# An antibody Fv against a MoaD/ThiS family protein

The surface covered by this antibody is formed mainly by β-strands, with a short helical turn and a loop beside them. It mixes aliphatic side chains with arginines, glutamates and small polar residues. The target is a MoaD/ThiS family protein from a Thermoplasmatales archaeon.

Target sequence: MQVAVRILRTNEVKTINLRNDATIIDLLDKLGFKPDTVIVTNGETPIPVDDQVKDNKELTIIQVSSGG

Starting Fv: VH: QVQLVQSGSEVKKPGASVTVSCKASGYTSPLVLDHWVRQAPGQGLEWIGWIFALNGEPNYGQKFEDRVSMTRETSISTAYMELRSLRSDDTAVYYCLTERLKRFFALDYWGQGTLVTVSS VL: DIQMTQSPSTLSASVGDRVTITCRASQTVSYLLAWYQQKPGKAPNILIYKTDELYNGVPARFSGGGSGTEFTLTISGLQPDDFATYYCQQLSNLPYTFGQGTKVEIK

This is the structural model for those sequences.
Amino acid sequence: MQVAVRILRTNEVKTINLRNDATIIDLLDKLGFKPDTVIVTNGETPIPVDDQVKDNKELTIIQVSSGG
Amino acid sequence: QVQLVQSGSEVKKPGASVTVSCKASGYTSPLVLDHWVRQAPGQGLEWIGWIFALNGEPNYGQKFEDRVSMTRETSISTAYMELRSLRSDDTAVYYCLTERLKRFFALDYWGQGTLVTVSS
Amino acid sequence: DIQMTQSPSTLSASVGDRVTITCRASQTVSYLLAWYQQKPGKAPNILIYKTDELYNGVPARFSGGGSGTEFTLTISGLQPDDFATYYCQQLSNLPYTFGQGTKVEIK
């Protein structure tokens, strides 16, 4: 599956290819973010990190600490 | 219904600074970017930068980075843009706009504009 | 910076016409492209975002398209309310740049 991800702090938009059963944790690992340092949103809706990623989603990563 | 109301017009001399305010109503989510855009008389639109309401972190266009400061006072839902070291080519209508993260890259809510005139 | 060049700069048309405005980027941009309508003395209003997604409440006669370096705004069946200036904006790369505008005038 493919998702567009906005990294808000840098305003970078990345297209990420994932397995069909991938979770938000899997997405974050591929991007190099620790789950406890970010909020992942679909629009204004936060997504739990153990949820599966849906294809064709446009997601935003909001860093809540300076950790990496 | 989202509304943005900006402060009144300003007349400034070269070398001065100006601060434009933008008060928002009609939403409560801090997942918003407050953008600033300007339009010189008879000219097109120029993006200046944004500030993220949740954490107060700004992102400035490189052209303005040395002269602009953007802040937000979340308790009164008001964004501010300060432009320093003004020169005559800074004469423009300055718009605030709010991008709610509800939609992916939609710059959908605009203030009424604030005319800043820089002249001797 | 990515330069956005609109054509034509001015367009004369009659009510009922189909008009097309083109926005060309100086380098490839993503699907993150928006169109705005501005009337004299007023702030711009968003019409389309993500190249072809009609903003809520915008009449269906407006449509967007394109990719890469070439994008279009089409008005199918021009109405009196549509005489205005139109701007494209790329949101692919900072700074977010606008086209210089296209004025649509009544013939």
């Amino acid at each position: 599956m493919q998702v567009a991800v906005r990294i808000l702090r840098t305003n970078e938009v990345k297209t990420i290819n994932l397995r069909n059963d991938a979770t938000i944790i899997d997405l974050l690992d591929k991007l190099g973010f620790k789950p406890d340092t970010v909020i992942v949103t679909n629009g204004e809706t936060p997504i739990p990190v153990d949820d599966q990623v849906k294809d064709n989603k446009e997601l935003t990563i909001i860093q809540v600490s300076s950790g990496g | 219904q989202v509304q943005l109301v900006q402060s009144g017009s300003e007349v400034k001399k070269p070398g001065a600074s100006v601060t434009v305010s933008c008060k928002a109503s009609g939403y409560t989510s801090p997942l918003v970017l407050d953008h600033w855009v300007r339009q010189a008389p008879g000219q097109g639109l120029e993006w200046i930068g944004w500030i993220f309401a949740l954490n107060g972190e700004p992102n400035y266009g490189q052209k303005f980075e040395d002269r602009v400061s953007m802040t937000r006072e979340t308790s009164i839902s008001t964004a501010y843009m300060e432009l320093r070291s003004l020169r005559s080519d800074d004469t423009a209508v300055y718009y605030c706009l709010t991008e709610r993260l509800k939609r992916f890259f939609a710059l959908d809510y605009w203030g009424q504009g604030t005319l800043v005139t820089v002249s001797s | 910076d990515i330069q956005m060049t609109q054509s034509p700069s001015t367009l004369s048309a009659s009510v009922g016409d189909r008009v097309t405005i083109t926005c060309r980027a100086s380098q490839t941009v993503s699907y993150l492209l928006a169109w705005y309508q501005q009337k004299p003395g007023k702030a711009p209003n968003i019409l389309i975002y993500k190249t072809d997604e009609l903003y809520n409440g915008v009449p269906a006669r407006f449509s967007g398209g394109g990719s890469g370096t070439e994008f279009t705004l089409t008005i199918s069946g021009l109405q009196p309310d549509d005489f205005a200036t139109y701007y494209c904006q790329q949101l692919s790369n900072l700074p977010y740049t606008f086209g210089q505008g296209t004025k649509v005038e009544i013939k």

Binder residues carry the prefix H: or L: for the heavy or light chain, and target residues have none. Numbering is sequential along each chain and follows no antibody scheme. All structures and binding outcomes here come from computation, and none has been measured.

At the start, the heavy chain meets L8 and I62 with hydrophobic side chains and forms salt bridges to R6, R9 and E44. The light chain makes polar contacts with N11 and E58. Each step is compared with the reference, the best design so far, which is initially the starting Fv.

## Step 1: H:F52E/H:R100S/L:L94I

This set of mutations is predicted to diminish binding sharply. In the reference, H:F52 of CDR-H2 lies against L8 and I62, H:R100 forms a salt bridge with E44, and L:L94 touches N11. The variant cannot be placed reliably on the target. A carboxylate facing two aliphatic side chains is a plausible cause, as is the missing arginine, but their effects cannot be separated. The reference stands.

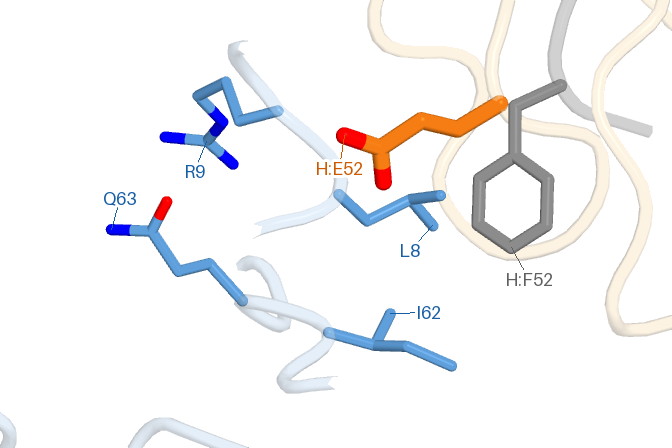
H:F52E near L8, R9, I62 and Q63, with the old side chain in gray, the new one in orange and target residues in blue. In every panel, a dashed line is a polar contact in that particular model; the text goes by what most predictions agree on, which may be fewer bonds.

## Step 2: H:E57P

H:E57P is expected to hurt. The CDR-H2 glutamate pairs with R9, whereas proline makes no lasting contact. Elsewhere H:L101 gains L8 and L:L94 loses N11. The lost charge pair probably accounts for the decline, although proline may also constrain the backbone. The glutamate stays.

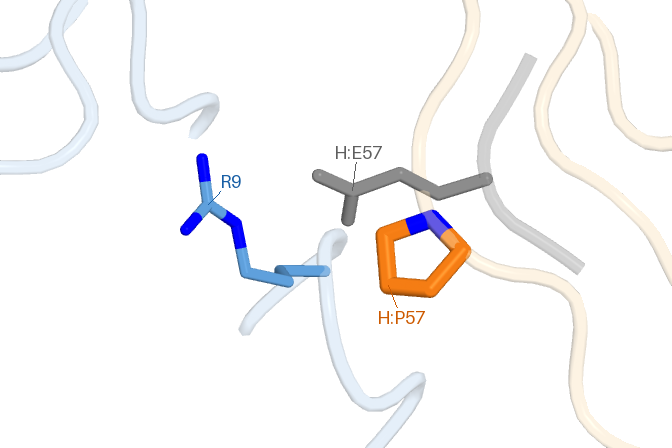
H:E57P and R9, with the old binder superimposed on the new pose.

## Step 3: H:F105L

Replacing H:F105 with leucine is predicted to be harmless, though no improvement. The CDR-H3 ring touches R6 and V13, and leucine keeps only R6. H:F104 and L:L32 now reach V13, which may make up for the smaller side chain. The mutation is not adopted.

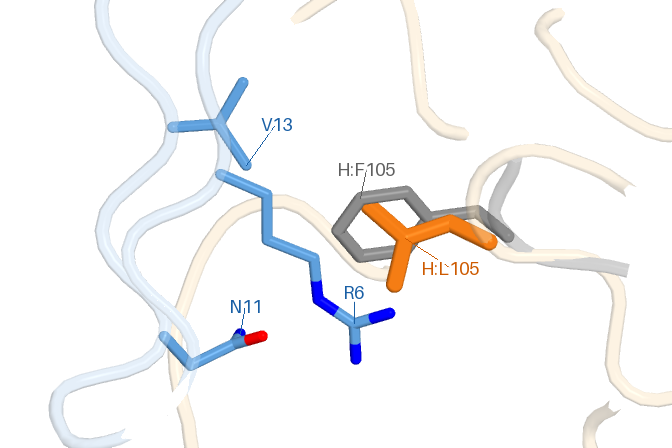
H:F105L beside R6, N11 and V13.

## Step 4: H:L33F

The model predicts that H:L33F is harmful. Leucine at this CDR-H1 position rests against L8, and phenylalanine keeps that contact while adding R6. The contacts alone therefore do not explain the result, though the ring may fit the available space less well. Leucine is retained.

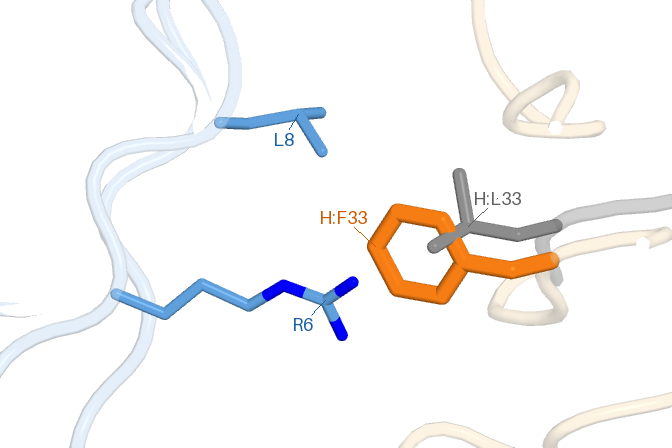
H:L33F with R6 and L8.

## Step 5: H:L31F/L:S92G/L:Y96F

Together, these mutations are predicted to boost binding. H:L31 in CDR-H1 touches only E44, while phenylalanine extends to T41 and I62 as well. In CDR-L3, L:S92 has no stable partner and glycine merely brushes N11. L:Y96F removes the hydroxyl that hydrogen-bonds to N11 but leaves the ring against that residue.

Around them, H:L54 gains I62, H:F105 gains N11 and L:L32 gains V13, while the H:R100 salt bridge to E44 disappears. Broader nonpolar contact seems to outweigh the lost polar interactions, although no single mutation can be credited. This variant becomes the reference.

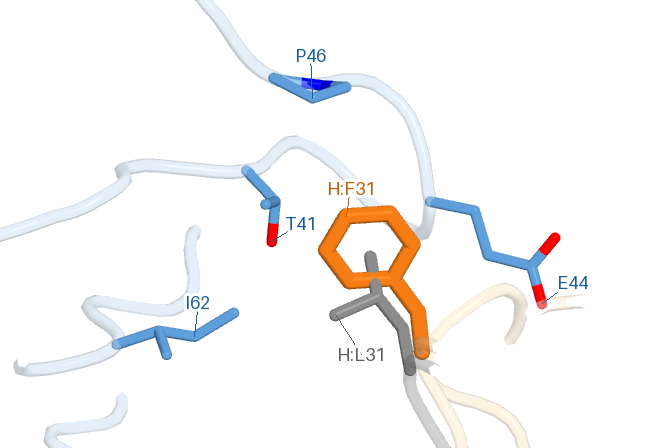
H:L31F among T41, E44, P46 and I62.

## Step 6: L:G92N

L:G92N is expected to make little difference. Asparagine, like glycine, only grazes N11, so its amide apparently finds no useful partner at this peripheral position. The reference keeps glycine.

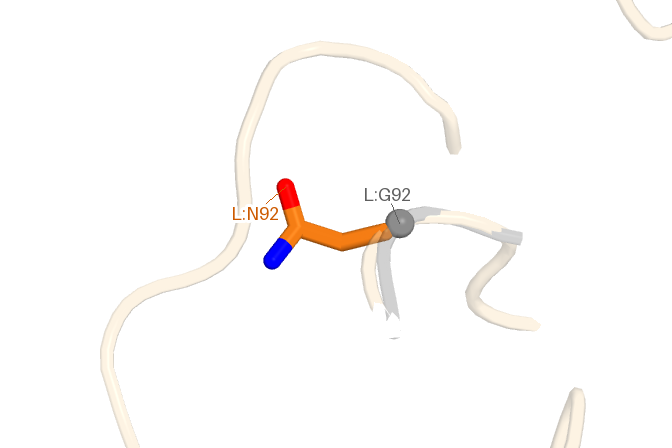
L:G92N, with no target residue close enough to be drawn.

## Step 7: H:F52D

Aspartate in place of H:F52 is predicted to be very harmful. The ring covers L8 and I62, which the short, charged side chain scarcely reaches. The light chain also loses the close fit of L:K50 against E58 and of L:L94 against N11.

Some contacts appear: H:F31 meets P46, H:N55 hydrogen-bonds to the Q63 backbone, and H:R100 pairs with E44 again. They do not compensate, probably because a carboxylate is costly to strip of water and gains little from a hydrophobic patch. H:F52 remains.

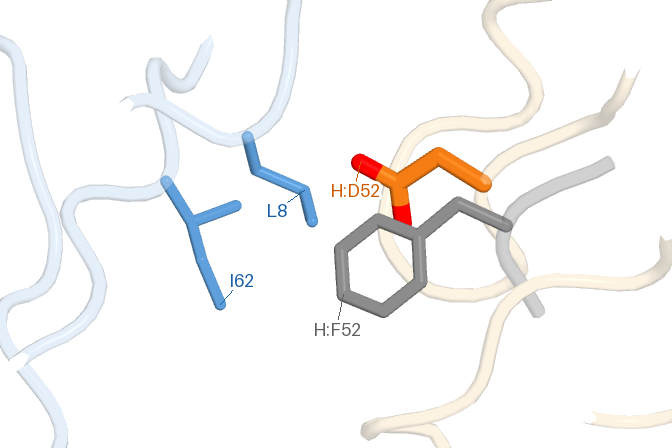
H:F52D facing L8 and I62.

## Step 8: H:F52L/H:A53P/H:L101F

This combination is expected to hurt badly, and it yields no dependable pose. In the reference, H:F52 covers L8 and I62, H:A53 has no steady partner, and H:L101 of CDR-H3 lies loosely near R6, G43, E44, T60 and I62. Leucine at H:52 offers less surface than the ring, and an adjacent proline could reshape CDR-H2, but this step cannot assign the loss to any one mutation. The set is dropped.

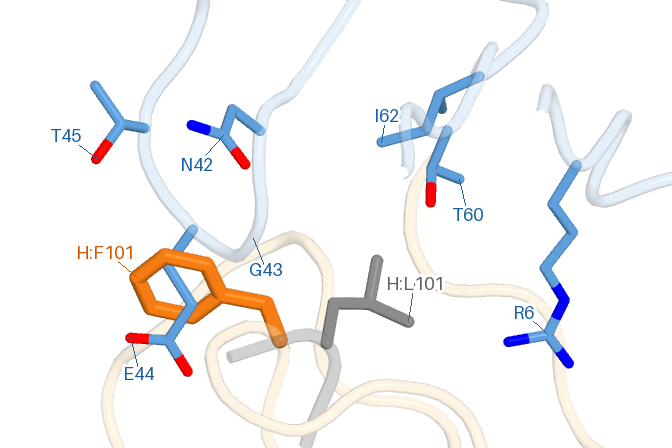
H:L101F near R6, N42, G43, E44, T45, T60 and I62, with the variant superimposed on the earlier design's pose.

## Step 9: H:S29G/H:F52V/H:F105L

A large drop in binding is predicted for these mutations. Beforehand, H:S29 skims E44, H:F52 covers L8 and I62, and H:F105 touches R6, N11 and V13. Afterward, the binding mode is uncertain. Because H:F105L alone was tolerated in the starting design, suspicion falls mainly on valine at H:52, which may be too small to span the patch. The reference is unchanged.

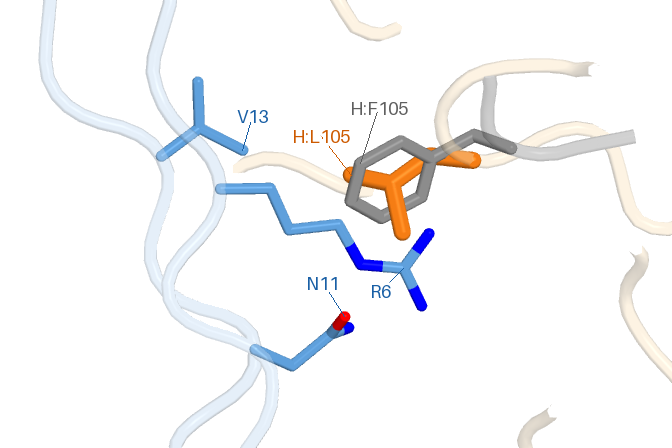
H:F105L alongside R6, N11 and V13.

## Step 10: L:L94F

L:L94F is predicted to diminish binding. Both side chains lie against N11 from CDR-L3, and H:W50 gains a contact with L8. Nothing in these contacts accounts for the decline, though extra bulk may sit poorly beside N11. Leucine stays.

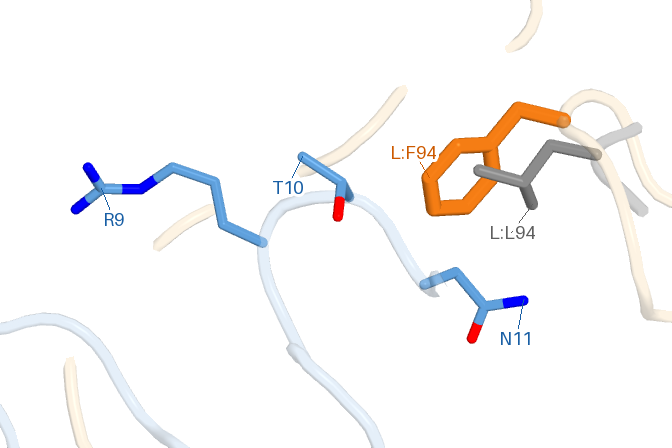
L:L94F next to R9, T10 and N11.

## Step 11: H:E99D/L:K50N/L:L94I

The prediction for this trio is strongly harmful. In the reference, H:E99 forms a salt bridge with R6, L:K50 forms another with E58, and L:L94 touches N11. Aspartate keeps the charge but shortens its reach, asparagine removes a charge, and isoleucine moves a branch toward the backbone. No credible complex emerges. Disturbing both salt bridges is a likely cause, though neither mutation is tested alone. None is carried forward.

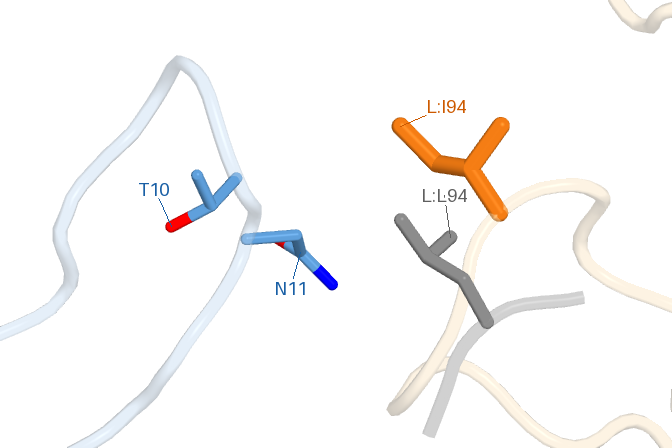
L:L94I near T10 and N11.

## Step 12: H:F31Y/H:L33D/H:L101Y

These mutations are expected to hurt severely. H:F31 normally contacts T41, E44 and I62, H:L33 contacts L8, and H:L101 sits loosely near T60 and I62. The variant brings two hydroxyls and a carboxylate to these nonpolar positions, and its placement becomes unreliable. Charge beside L8 is a reasonable suspect, so the result says little about either tyrosine. The reference holds.

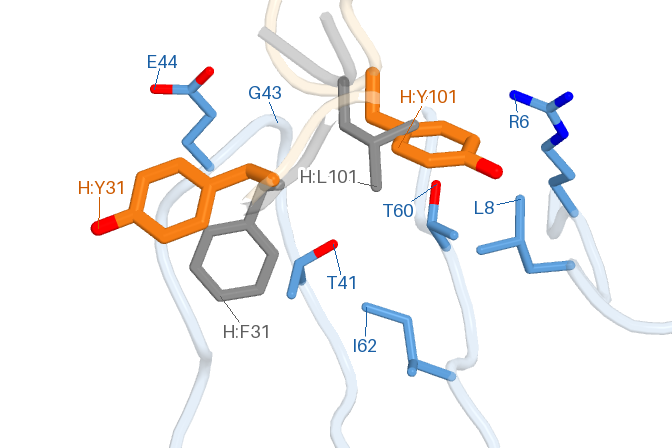
H:F31Y and H:L101Y among R6, L8, T41, G43, E44, T60 and I62, with the variant overlaid on the earlier design's pose.

## Step 13: H:F31I

On its own, H:F31I is predicted to be harmful. Isoleucine keeps E44 but loses T41 and I62, leaving the same narrow contact as the original leucine. H:L54 also slips from I62, and L:K50 fits less closely against E58. A restored salt bridge from H:R100 to E44 and new H:F104 contacts with A4 and V13 do not offset this. The reach of the ring appears to matter, which suggests that it contributed in step 5. Phenylalanine is kept.

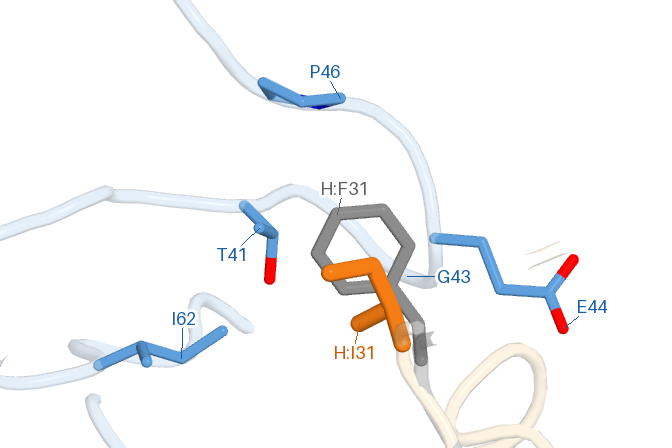
H:F31I with T41, G43, E44, P46 and I62.

## Step 14: H:F31R/H:L33F/H:F104I

Binding is predicted to diminish greatly with this set. It replaces the H:F31 ring over T41, E44 and I62 with a charged chain, enlarges H:L33 beside L8, and removes the H:F104 ring from R6 and E58. Arginine could in principle pair with E44, but no trustworthy pose is found. H:L33F was already unfavorable alone, and the shares of the other two are unknown. The variant is set aside.

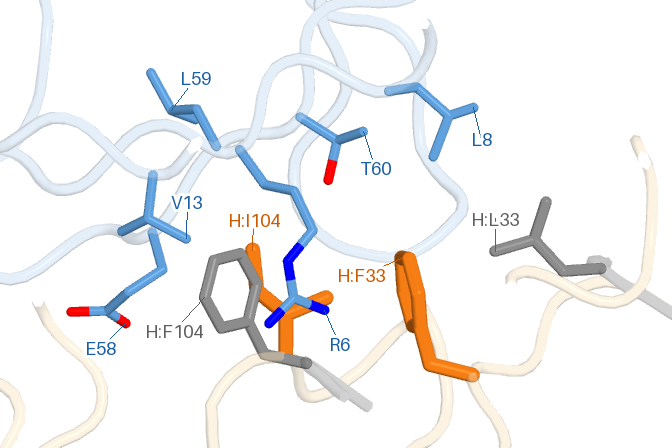
H:F104I and H:L33F near R6, L8, V13, E58, L59 and T60.

## Step 15: H:E57P/H:F104S/H:F105I

This variant is expected to hurt binding a great deal. Proline trades the salt bridge to R9 for a glancing contact. Serine at H:104 loses R6 and E58, and isoleucine at H:105 keeps R6 but gives up N11 and V13. Contacts of H:L54 with I62, H:K102 with E44 and L:L32 with V13 also vanish.

In exchange, H:F31 reaches P46, H:L101 reaches T60 and H:R100 pairs with E44. Removing both neighboring CDR-H3 rings probably compounds the cost of H:E57P seen in step 2. The reference stands.

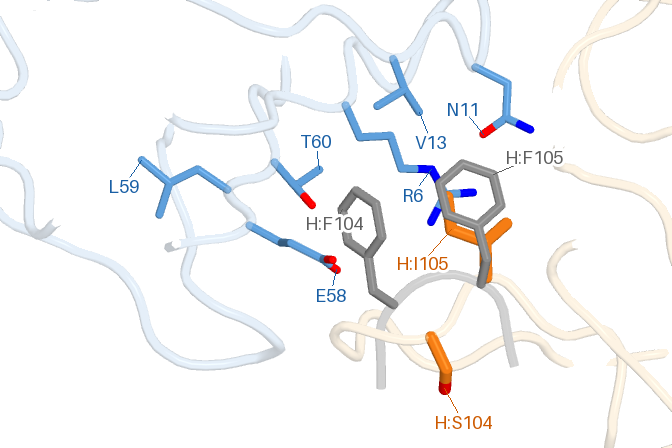
H:F105I and H:F104S beside R6, N11, V13, E58, L59 and T60.

## Step 16: H:L33G/H:F104N/L:Y31N

The three mutations are predicted to be highly harmful. Glycine removes the side chain that meets L8, asparagine at H:104 replaces the ring against R6 and E58, and L:Y31N removes the CDR-L1 hydroxyl that hydrogen-bonds to E58. The model cannot settle on a complex. Shrinking all three plausibly leaves gaps, but the individual costs are unresolved. None is adopted.

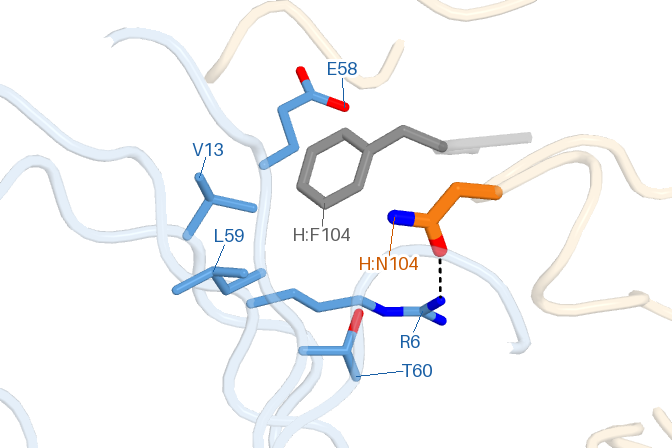
H:F104N near R6, V13, E58, L59 and T60.

## Step 17: H:L101F

H:L101F is expected to help. Leucine only brushes R6, G43, E44, T60 and I62, whereas phenylalanine fits closely against L8, G43, T60 and I62. H:F31 also gains P46, and the H:R100 salt bridge to E44 returns. The ring appears to fill space that leucine leaves open, with G43 offering a surface unobstructed by a side chain. The loss in step 8 thus probably arose from the accompanying CDR-H2 mutations. This variant becomes the reference.

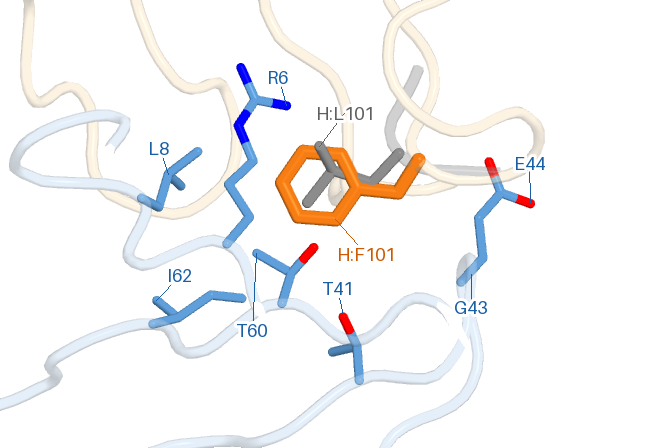
H:L101F among R6, L8, T41, G43, E44, T60 and I62.

## The resulting design

The best design carries H:L31F/H:L101F/L:S92G/L:Y96F. Its interface is modelled with confidence, and it is predicted to bind far better than the starting Fv.

Final Fv: VH: QVQLVQSGSEVKKPGASVTVSCKASGYTSPFVLDHWVRQAPGQGLEWIGWIFALNGEPNYGQKFEDRVSMTRETSISTAYMELRSLRSDDTAVYYCLTERFKRFFALDYWGQGTLVTVSS VL: DIQMTQSPSTLSASVGDRVTITCRASQTVSYLLAWYQQKPGKAPNILIYKTDELYNGVPARFSGGGSGTEFTLTISGLQPDDFATYYCQQLGNLPFTFGQGTKVEIK

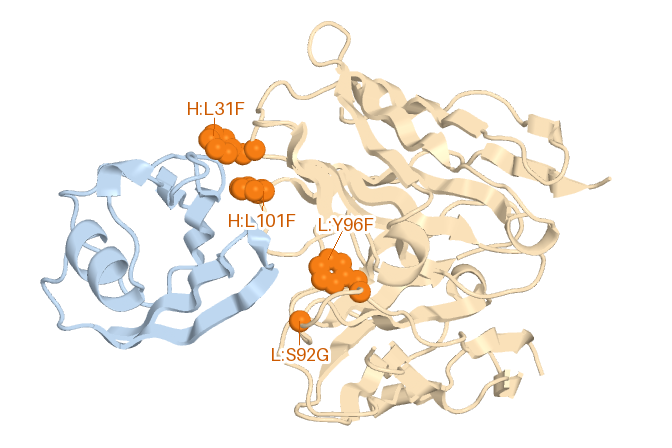
The final complex, with the target in pale blue, the binder in pale orange and side chains that differ from the start as orange spheres.

## What the target wants

The predictions favor aromatic coverage of L8, I62 and their neighbors. Phenylalanine at H:52 spans that pair, at H:101 it extends the contact to G43 and T60, and at H:31 it links I62 to T41, E44 and P46. Nearby, H:F104 and H:F105 lie against R6, although leucine is tolerated at H:105 in the starting design.

Around this core, the favored design keeps complementary charges: H:E57 for R9, H:E99 for R6 and L:K50 for E58, with L:Y31 adding a hydrogen bond to E58. Only H:E57 is tested alone. The salt bridge from H:R100 to E44 appears in both better and worse variants, so it is a poor guide by itself. N11 is met by L:L94, L:F96 and the backbone of L:L91, while L:92 accepts glycine or asparagine.

The predictions argue against an acidic residue at H:52, a smaller aliphatic residue at H:31 and proline at H:57. They also disfavor adding rings indiscriminately, since leucine outperforms phenylalanine at H:33 and L:94. Extra bulk is favored where it closes a loose contact with the hydrophobic patch and leaves the surrounding charge pairs intact.